# Substitutions in a nanobody designed against a Rhizobium DUF982 protein

The target is a DUF982 domain-containing protein from Rhizobium sp. BK313.

Target sequence: MTNETIKSKMISKYLGKLGIVLDSTDLAVCQRAFDAILLKWNIARDNEDAEQTAATIIALYQQGIHDEDKLVTLASPHPQRK

Starting nanobody, numbered sequentially along the chain: QVQLVESGGGLVQPGGSLRLSCAASGFTLGDRIMSWVRQAPGEGFEWVSSIIPDGEIVDGDSAKGRFTTSRDDAKNTLYLQMSNLQPEDTGVYYCATLSVLRYQPPQQSWGQGTQVTVSS

This is the structural model for those sequences.
Amino acid sequence: MTNETIKSKMISKYLGKLGIVLDSTDLAVCQRAFDAILLKWNIARDNEDAEQTAATIIALYQQGIHDEDKLVTLASPHPQRK
Amino acid sequence: QVQLVESGGGLVQPGGSLRLSCAASGFTLGDRIMSWVRQAPGEGFEWVSSIIPDGEIVDGDSAKGRFTTSRDDAKNTLYLQMSNLQPEDTGVYYCATLSVLRYQPPQQSWGQGTQVTVSS
């Protein structure tokens, strides 16, 4: 895997598209949540679902949700409302 | 278009209770991630709780054991029932929405906030 391929799997790729800057600590929390969700839900990187997941995590982080496991819970695919 | 209006704040003594409401218009509240977020004077935002479309509630540390989030889909209204309030719960309480539609950037909207003051 090349360095460019590794970079394309990082959540920071999606920060550029959104015009958002996070410090290294904030980025690490978001990256761990992102990787956990993609693994758990079998979401391919470079997929629109991965892009949506990344953007959702970042938005939740900006709302003050900084706990990795809470980000995973909230940004995961949700069942339809009952 | 999208509007969130918080209400129910006020002055309360330590140990007291309040019920906050967030009336949503311009969208269906139950289709989005809805959150309560608070801000004490001179501090950053502190997440309180969220509810996802299926009805699952995720609480922050400040809400555990004391605050209950609920949603009334018929009234398109989000609630925060607060009990055993303490001075450190003082702040402006906001509701916020997050829309996550495929092929679109996530969109956030915030209400104006409602003041909660816990003081002797």

All structures, and the effects of all substitutions, are inferred by computation rather than measured.

## Q104Y

The Q104Y mutant is predicted to bind the target about as well as the starting design. Gln104, in the binder's CDR3, only grazes target Gln52, and tyrosine does the same. The aromatic ring apparently finds little surface to cover here. The starting design remains the current lead.

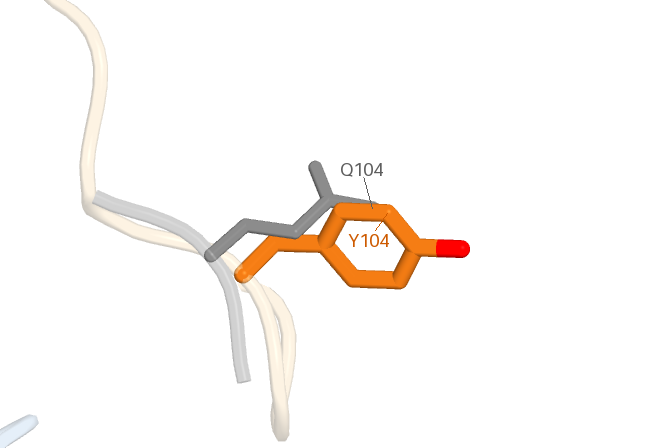
Q104Y, with the old side chain in gray and the new one in orange; target residues, otherwise blue, are too distant to appear. Each close-up shows one of several predicted models, with close polar atoms joined by dashes; the discussion ignores those that don't recur across predictions.

## L29I and I52V

Little or no effect on affinity is expected from L29I with I52V. Binder position 29, in CDR1, makes no lasting contact with either side chain. In CDR2, Ile52 rests against target His78, while the smaller valine touches both His78 and Leu74. Elsewhere, binder Gln108 loses its packing with target Ala59. These conservative hydrophobic exchanges appear tolerated, but neither is carried forward.

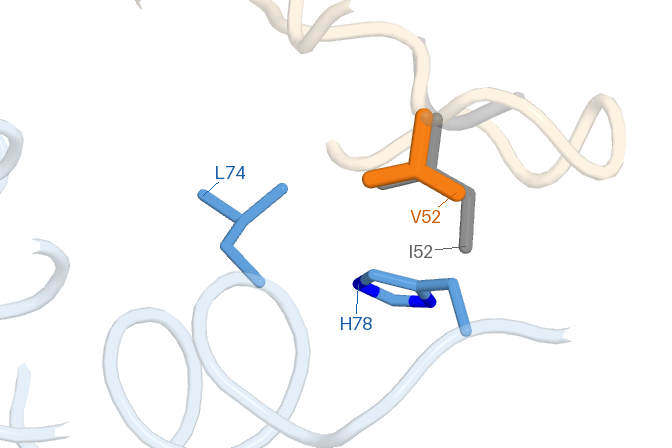
I52V beside target Leu74 and His78.

## S50A and T97L

With S50A and T97L, the binder is predicted to grip the target less well than the current lead. Alanine at CDR2 position 50 keeps the contact with target Leu74, and leucine at CDR3 position 97 only brushes target Gln63, as threonine does. However, the hydrogen bond from binder Gln108 to target Gln62 disappears. That loss may contribute, but each substitution also removes a hydroxyl group, and their effects cannot be separated. Both are dropped.

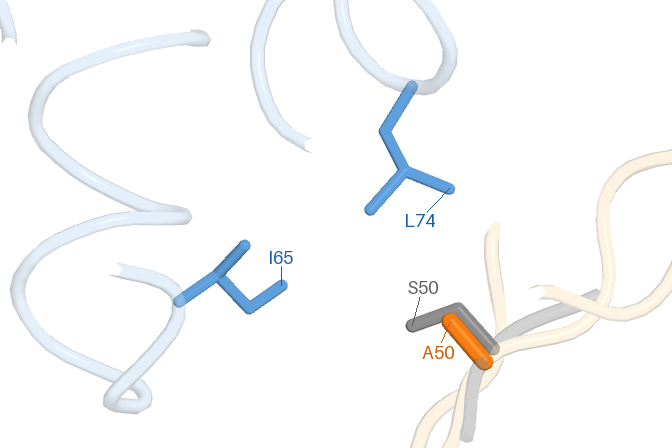
S50A with target Ile65 and Leu74.

## L98I and P106T

Relative to the current lead, L98I with P106T seems to favor complex formation in the model. Both CDR3 positions keep their partners: residue 98 lies against target Ala59 and Leu60, and residue 106 against target Ala55. The new contacts arise elsewhere, as binder Asp31 forms a salt bridge with target Arg81 and binder Ile52 reaches target Leu74.

Isoleucine branches closer to the backbone than leucine, and threonine lifts the constraint of the proline ring. Together they may let the binder settle differently on this helical surface, although neither can be credited alone. This mutant becomes the current lead.

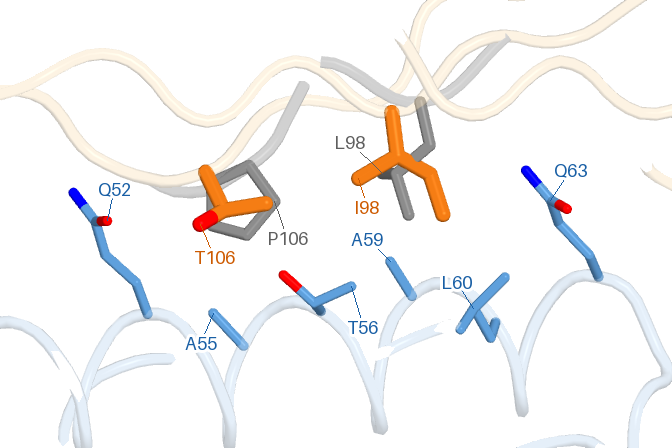
L98I and P106T among target residues including Ala55, Ala59 and Leu60.

## I52F

Applied to the current lead, I52F is predicted to disfavor binding. Phenylalanine contacts the same target residues as isoleucine, Leu74 and His78. Yet binder Ser50 loses its contact with Leu74, and the salt bridge from binder Asp31 to target Arg81 breaks. The ring may be too bulky to fit without displacing its neighbors. Ile52 is retained.

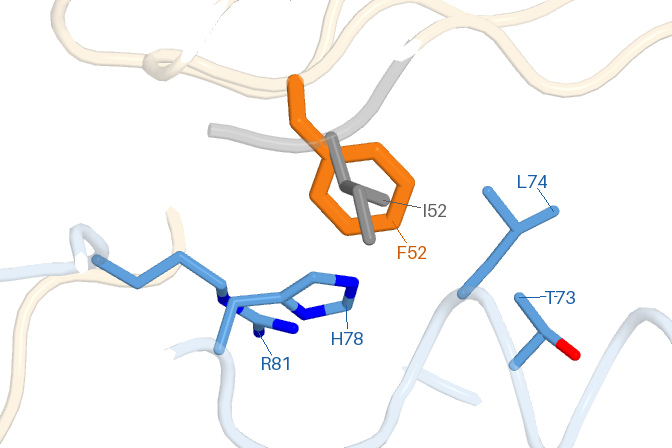
I52F near target Thr73, Leu74, His78 and Arg81.

## D54Q and A96V

For D54Q with A96V, the model indicates impaired binding compared with the current lead. Binder Asp54, in CDR2, only skims target Pro79, whereas glutamine hydrogen-bonds to target His78 and lies against both it and Gln80. At the base of CDR3, Val96 turns a marginal contact with target Gln63 into closer packing.

These added contacts do not explain the decline. Losing a negative charge near target Arg81 could be costly, as could crowding at binder position 96. Neither substitution is kept.

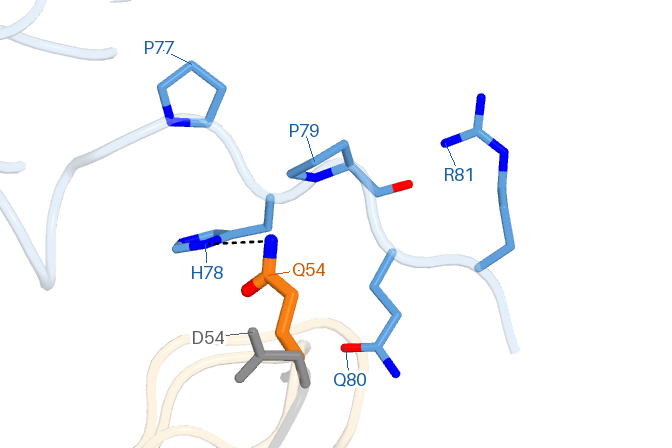
D54Q beside the target segment from Pro77 to Arg81.

## P53Q and T106P

The mutant carrying P53Q and T106P is predicted to be a worse binder than the current lead. Glutamine at CDR2 position 53 preserves the contact that proline makes with target His78. The restored Pro106 in the binder lies against target Leu18, leaving behind threonine's partner, target Ala55. This suggests a shift in CDR3, although the loss of a rigid proline from CDR2 could also matter. The current lead is unchanged.

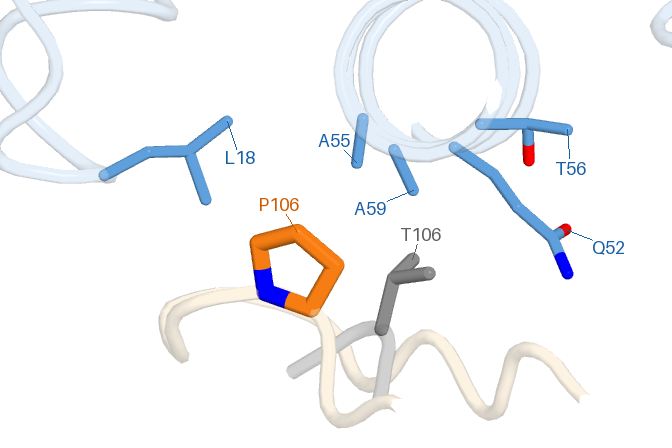
T106P with target Leu18, Gln52, Ala55, Thr56 and Ala59.

## D54E

The expected effect of D54E on affinity is beneficial. Where binder Asp54 scarcely reaches target Pro79, glutamate packs against target His78 and forms a salt bridge with target Arg81. Binder Val100 also gains contact with that arginine, while binder Asp31 and Asp73 lose their salt bridges to it.

Glutamate has the same charge as aspartate and one more methylene group, so reach is the likely advantage. A well-placed carboxylate seems to serve this target loop better than the pairings it replaces. D54E joins the current lead.

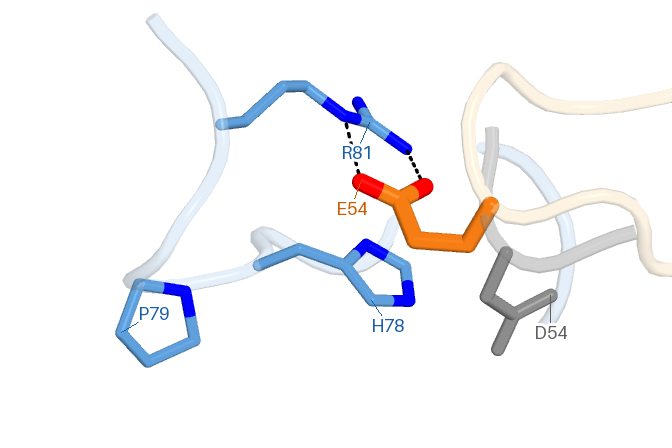
D54E with target His78, Pro79 and Arg81.

## I33Y, E56S and D59P

With I33Y, E56S and D59P, the modelled grip on the target is far weaker than that of the current lead. In CDR1, Ile33 makes only glancing contacts. Tyrosine packs against target Leu74 and His78, and hydrogen-bonds to His78 and to the target backbone at Leu74 and Ser76. In CDR2, Ser56 gives up a faint contact with target Thr73, and Pro59 stays marginally in touch with target Lys70.

Elsewhere, binder Ile52 parts from target Leu74. Target Arg81 loses binder Val100 and regains binder Asp73, but also sits near the like charge of binder Arg71. Tyrosine may disturb the surrounding fit, proline may strain the backbone, or the two lost acids may matter. All three substitutions are discarded.

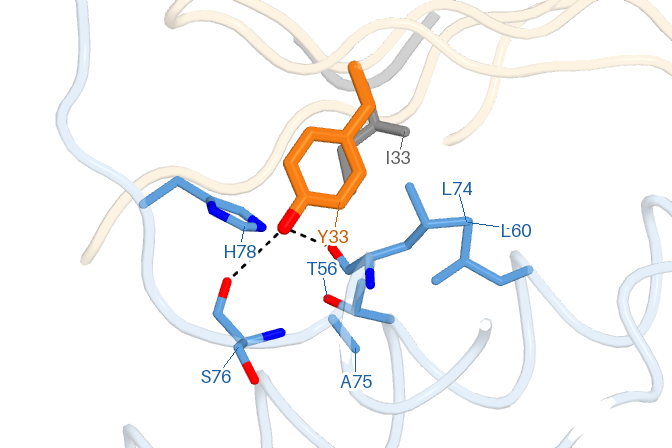
I33Y among target residues including Leu74, Ser76 and His78.

## S99N, V100I and L101M

Relative to the current lead, S99N, V100I and L101M together are predicted to favor complex formation. Within CDR3, position 99 has no stable target contact before or after. Ile100 keeps valine's packing against target Arg81 and adds a backbone hydrogen bond to target Gln52. Met101 retains its own backbone bond to Gln52 and also reaches target Lys82, which gains a salt bridge with binder Asp31.

Arginine and lysine have long hydrocarbon stems that can support nonpolar side chains, which may explain why isoleucine and flexible methionine suit this site. The individual contributions are unresolved, and all three enter the current lead.

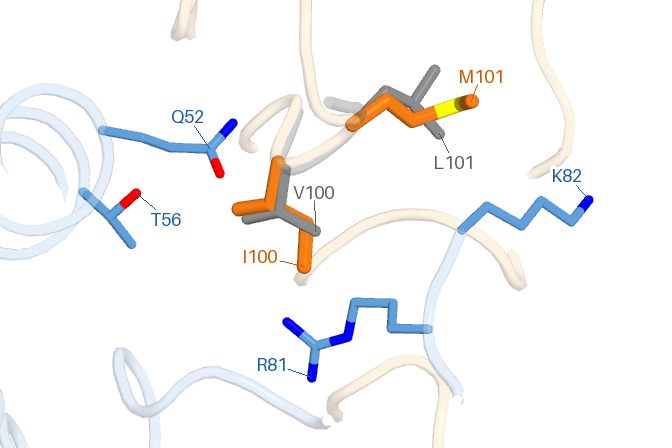
V100I and L101M with target Gln52, Thr56, Arg81 and Lys82.

## S35A, S50T and Q104P

Applied to the current lead, S35A, S50T and Q104P strongly disfavor predicted binding. Beforehand, binder Ser35 hydrogen-bonds to target Gln63, binder Ser50 sits against target Leu74, and binder Gln104 grazes target Gln52. The mutant cannot be placed reliably on the target, so its contacts are unknown. Alanine lacks serine's hydrogen-bonding hydroxyl, threonine adds bulk, and proline restricts the backbone. Any of these could contribute, and none is adopted.

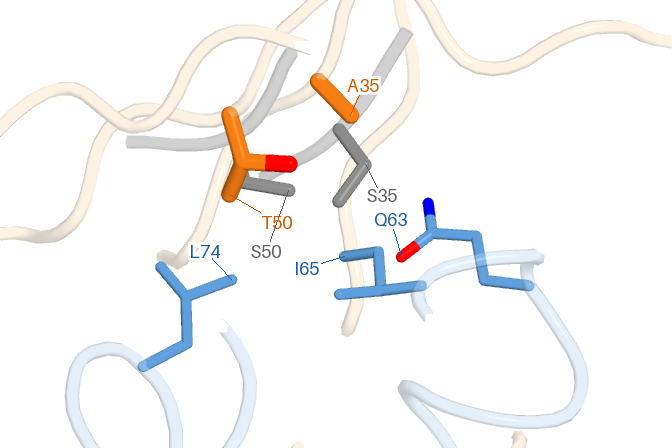
S50T and S35A with target Gln63, Ile65 and Leu74.

## E54H

The model reports impaired binding for E54H relative to the current lead. Histidine rests on target Pro79, giving up glutamate's packing with target His78 and salt bridge with target Arg81. Binder Ile100 also loses Arg81, and binder Asp31 loses target Lys82. The result supports the inference that position 54 needs both length and negative charge, a combination that aspartate, glutamine and histidine all lack. Glu54 stays.

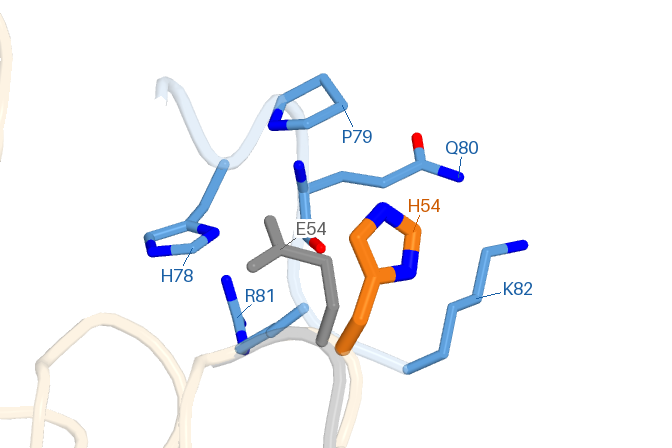
E54H beside the target segment from His78 to Lys82.

## T106Y

The T106Y mutant is computed to bind the target less well than the current lead. Tyrosine keeps threonine's contact with target Ala55 and extends to target Leu18. Meanwhile, binder Ile100 and Met101 lose their backbone hydrogen bonds to target Gln52, and the backbone of binder Asn99 takes over. Accommodating the large ring appears to shift CDR3 into a less favorable position. Thr106 is retained.

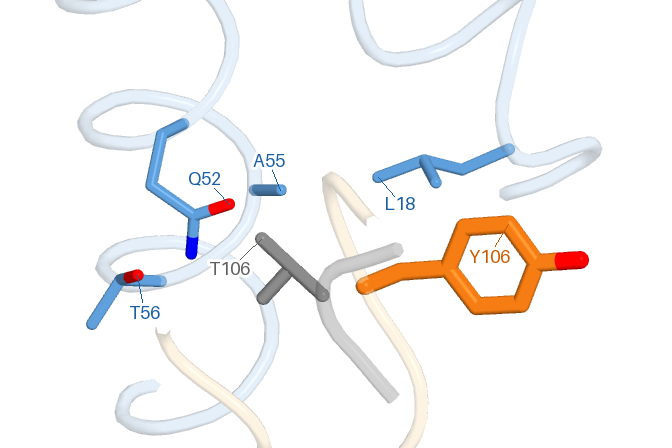
T106Y with target Leu18, Gln52, Ala55 and Thr56.

## M101D and R102E

The expected effect of M101D with R102E on affinity is severely detrimental. Binder Asp101 keeps the backbone bond to target Gln52 but loses methionine's packing against target Lys82. Reversing the charge at binder position 102 removes the salt bridge to target Asp49, leaving glutamate only lightly touching Gln52.

The salt bridges from binder Asp31 and Glu54 to target Lys82 and Arg81, respectively, also vanish, and new contacts with target His78 and Gln63 evidently do not compensate. Repulsion from Asp49 is a plausible cause, but R102E is not tested alone. Neither substitution is kept.

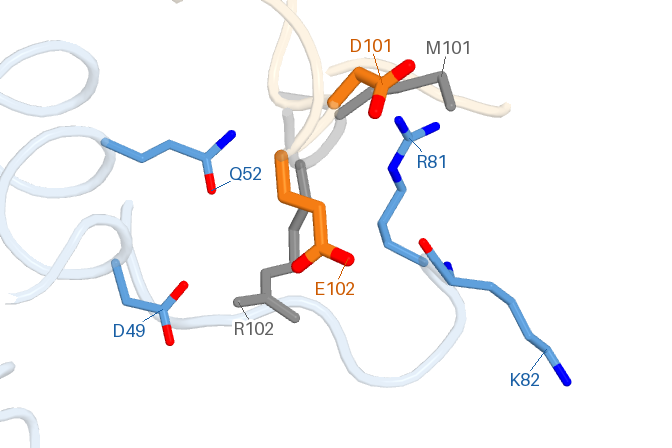
R102E and M101D with target Asp49, Gln52, Arg81 and Lys82.

## E54D, I100V and T106P

With E54D, I100V and T106P, the binder is predicted to hold the target much less well than the current lead. Each substitution restores a starting residue. Binder Asp54 has no lasting contact, forfeiting target His78 and Arg81. Binder Val100 lies against target Gln52 and Thr56 but lacks isoleucine's backbone bond and Arg81 contact. Binder Pro106 touches target Leu18 as well as Ala55.

Binder Asp31 and Val37 also lose target Lys82 and Gln63, respectively. The decline agrees with the earlier gains, without showing which reversal costs most. The current lead stands.

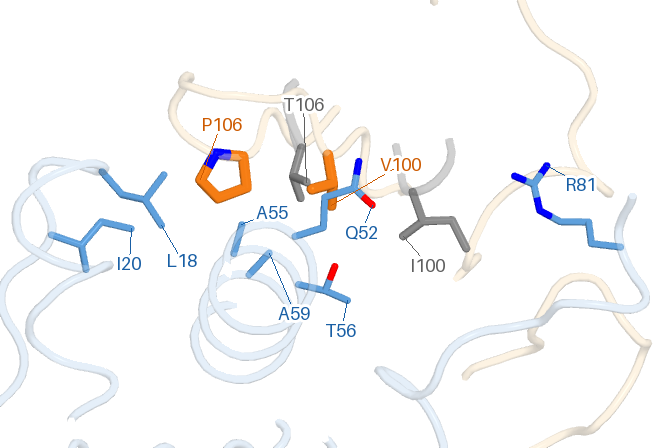
T106P and I100V among target residues including Leu18, Gln52, Ala55, Thr56 and Arg81.

## I52F and Y103N

Relative to the current lead, I52F with Y103N is predicted to strongly disfavor complex formation. Binder Phe52 adds target His78 to isoleucine's contact with target Leu74, while binder position 103 only brushes target Glu48 with either side chain. Binder Trp47 and Glu54 gain packing with target Leu74 and Gln80, respectively, but binder Pro53 loses target Arg81.

These contacts do not account for so large a decline. Phenylalanine probably contributes, given its earlier effect alone, and Tyr103 might help shape CDR3. Both substitutions are rejected.

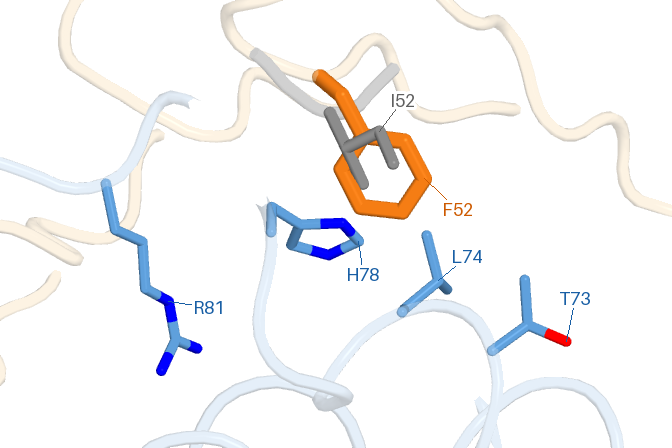
I52F with target Thr73, Leu74, His78 and Arg81.

## The resulting design

The best design overall is the mutant that adds S99N, V100I and L101M to D54E, L98I and P106T. It is predicted to bind far better than the starting nanobody, and its interface is modelled with confidence.

Final sequence: QVQLVESGGGLVQPGGSLRLSCAASGFTLGDRIMSWVRQAPGEGFEWVSSIIPEGEIVDGDSAKGRFTTSRDDAKNTLYLQMSNLQPEDTGVYYCATINIMRYQPTQQSWGQGTQVTVSS

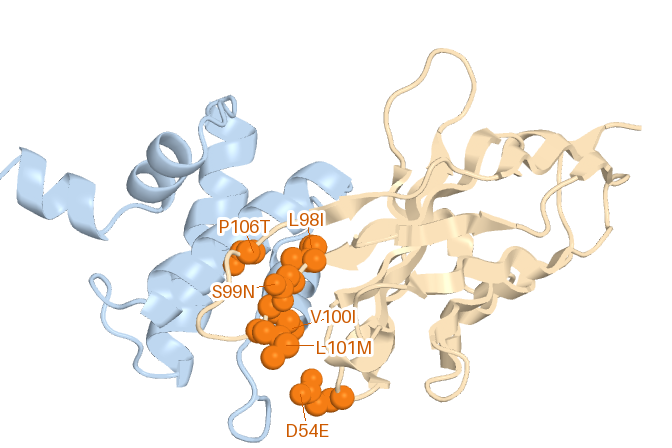
The whole final complex, with the target in pale blue, the binder in pale orange and the side chains that differ from the start as orange spheres.

## What the target wants from a binder

At the target loop bearing His78, Arg81 and Lys82, the predictions favor acidic side chains supported by nonpolar packing. The clearest preference is for glutamate at binder position 54, long enough to pair with Arg81. Binder Asp31 pairs with Lys82, while binder Pro53, Ile100 and Met101 lie against these two basic residues.

Along the target's helical surface, the favored CDR3 places Ile98 against target Ala59 and Leu60, and compact Thr106 against target Ala55. It offers backbone hydrogen bonds from positions 100 and 101 to target Gln52, and the positive charge of Arg102 to target Asp49. Most of these preferences rest on combined substitutions and are less certain individually.

The rest of the modelled interface combines polar and hydrophobic contacts. Binder Ser35 and Gln108 hydrogen-bond to target Gln63, with binder Val37 and Trp110 packed against it. Binder Trp47, Ser50, Ile52 and Val58 cover the target patch formed by Gly64, Ile65, Lys70 and Leu74.

The predictions argue against large aromatic rings at binder positions 52 and 106, and against shortening or neutralizing Glu54. They also disfavor combinations that restore Pro106, make positions 101 and 102 acidic, or replace Ser35 or Ser50. Extra contacts alone are a poor guide, since several mutants gain them while losing predicted affinity.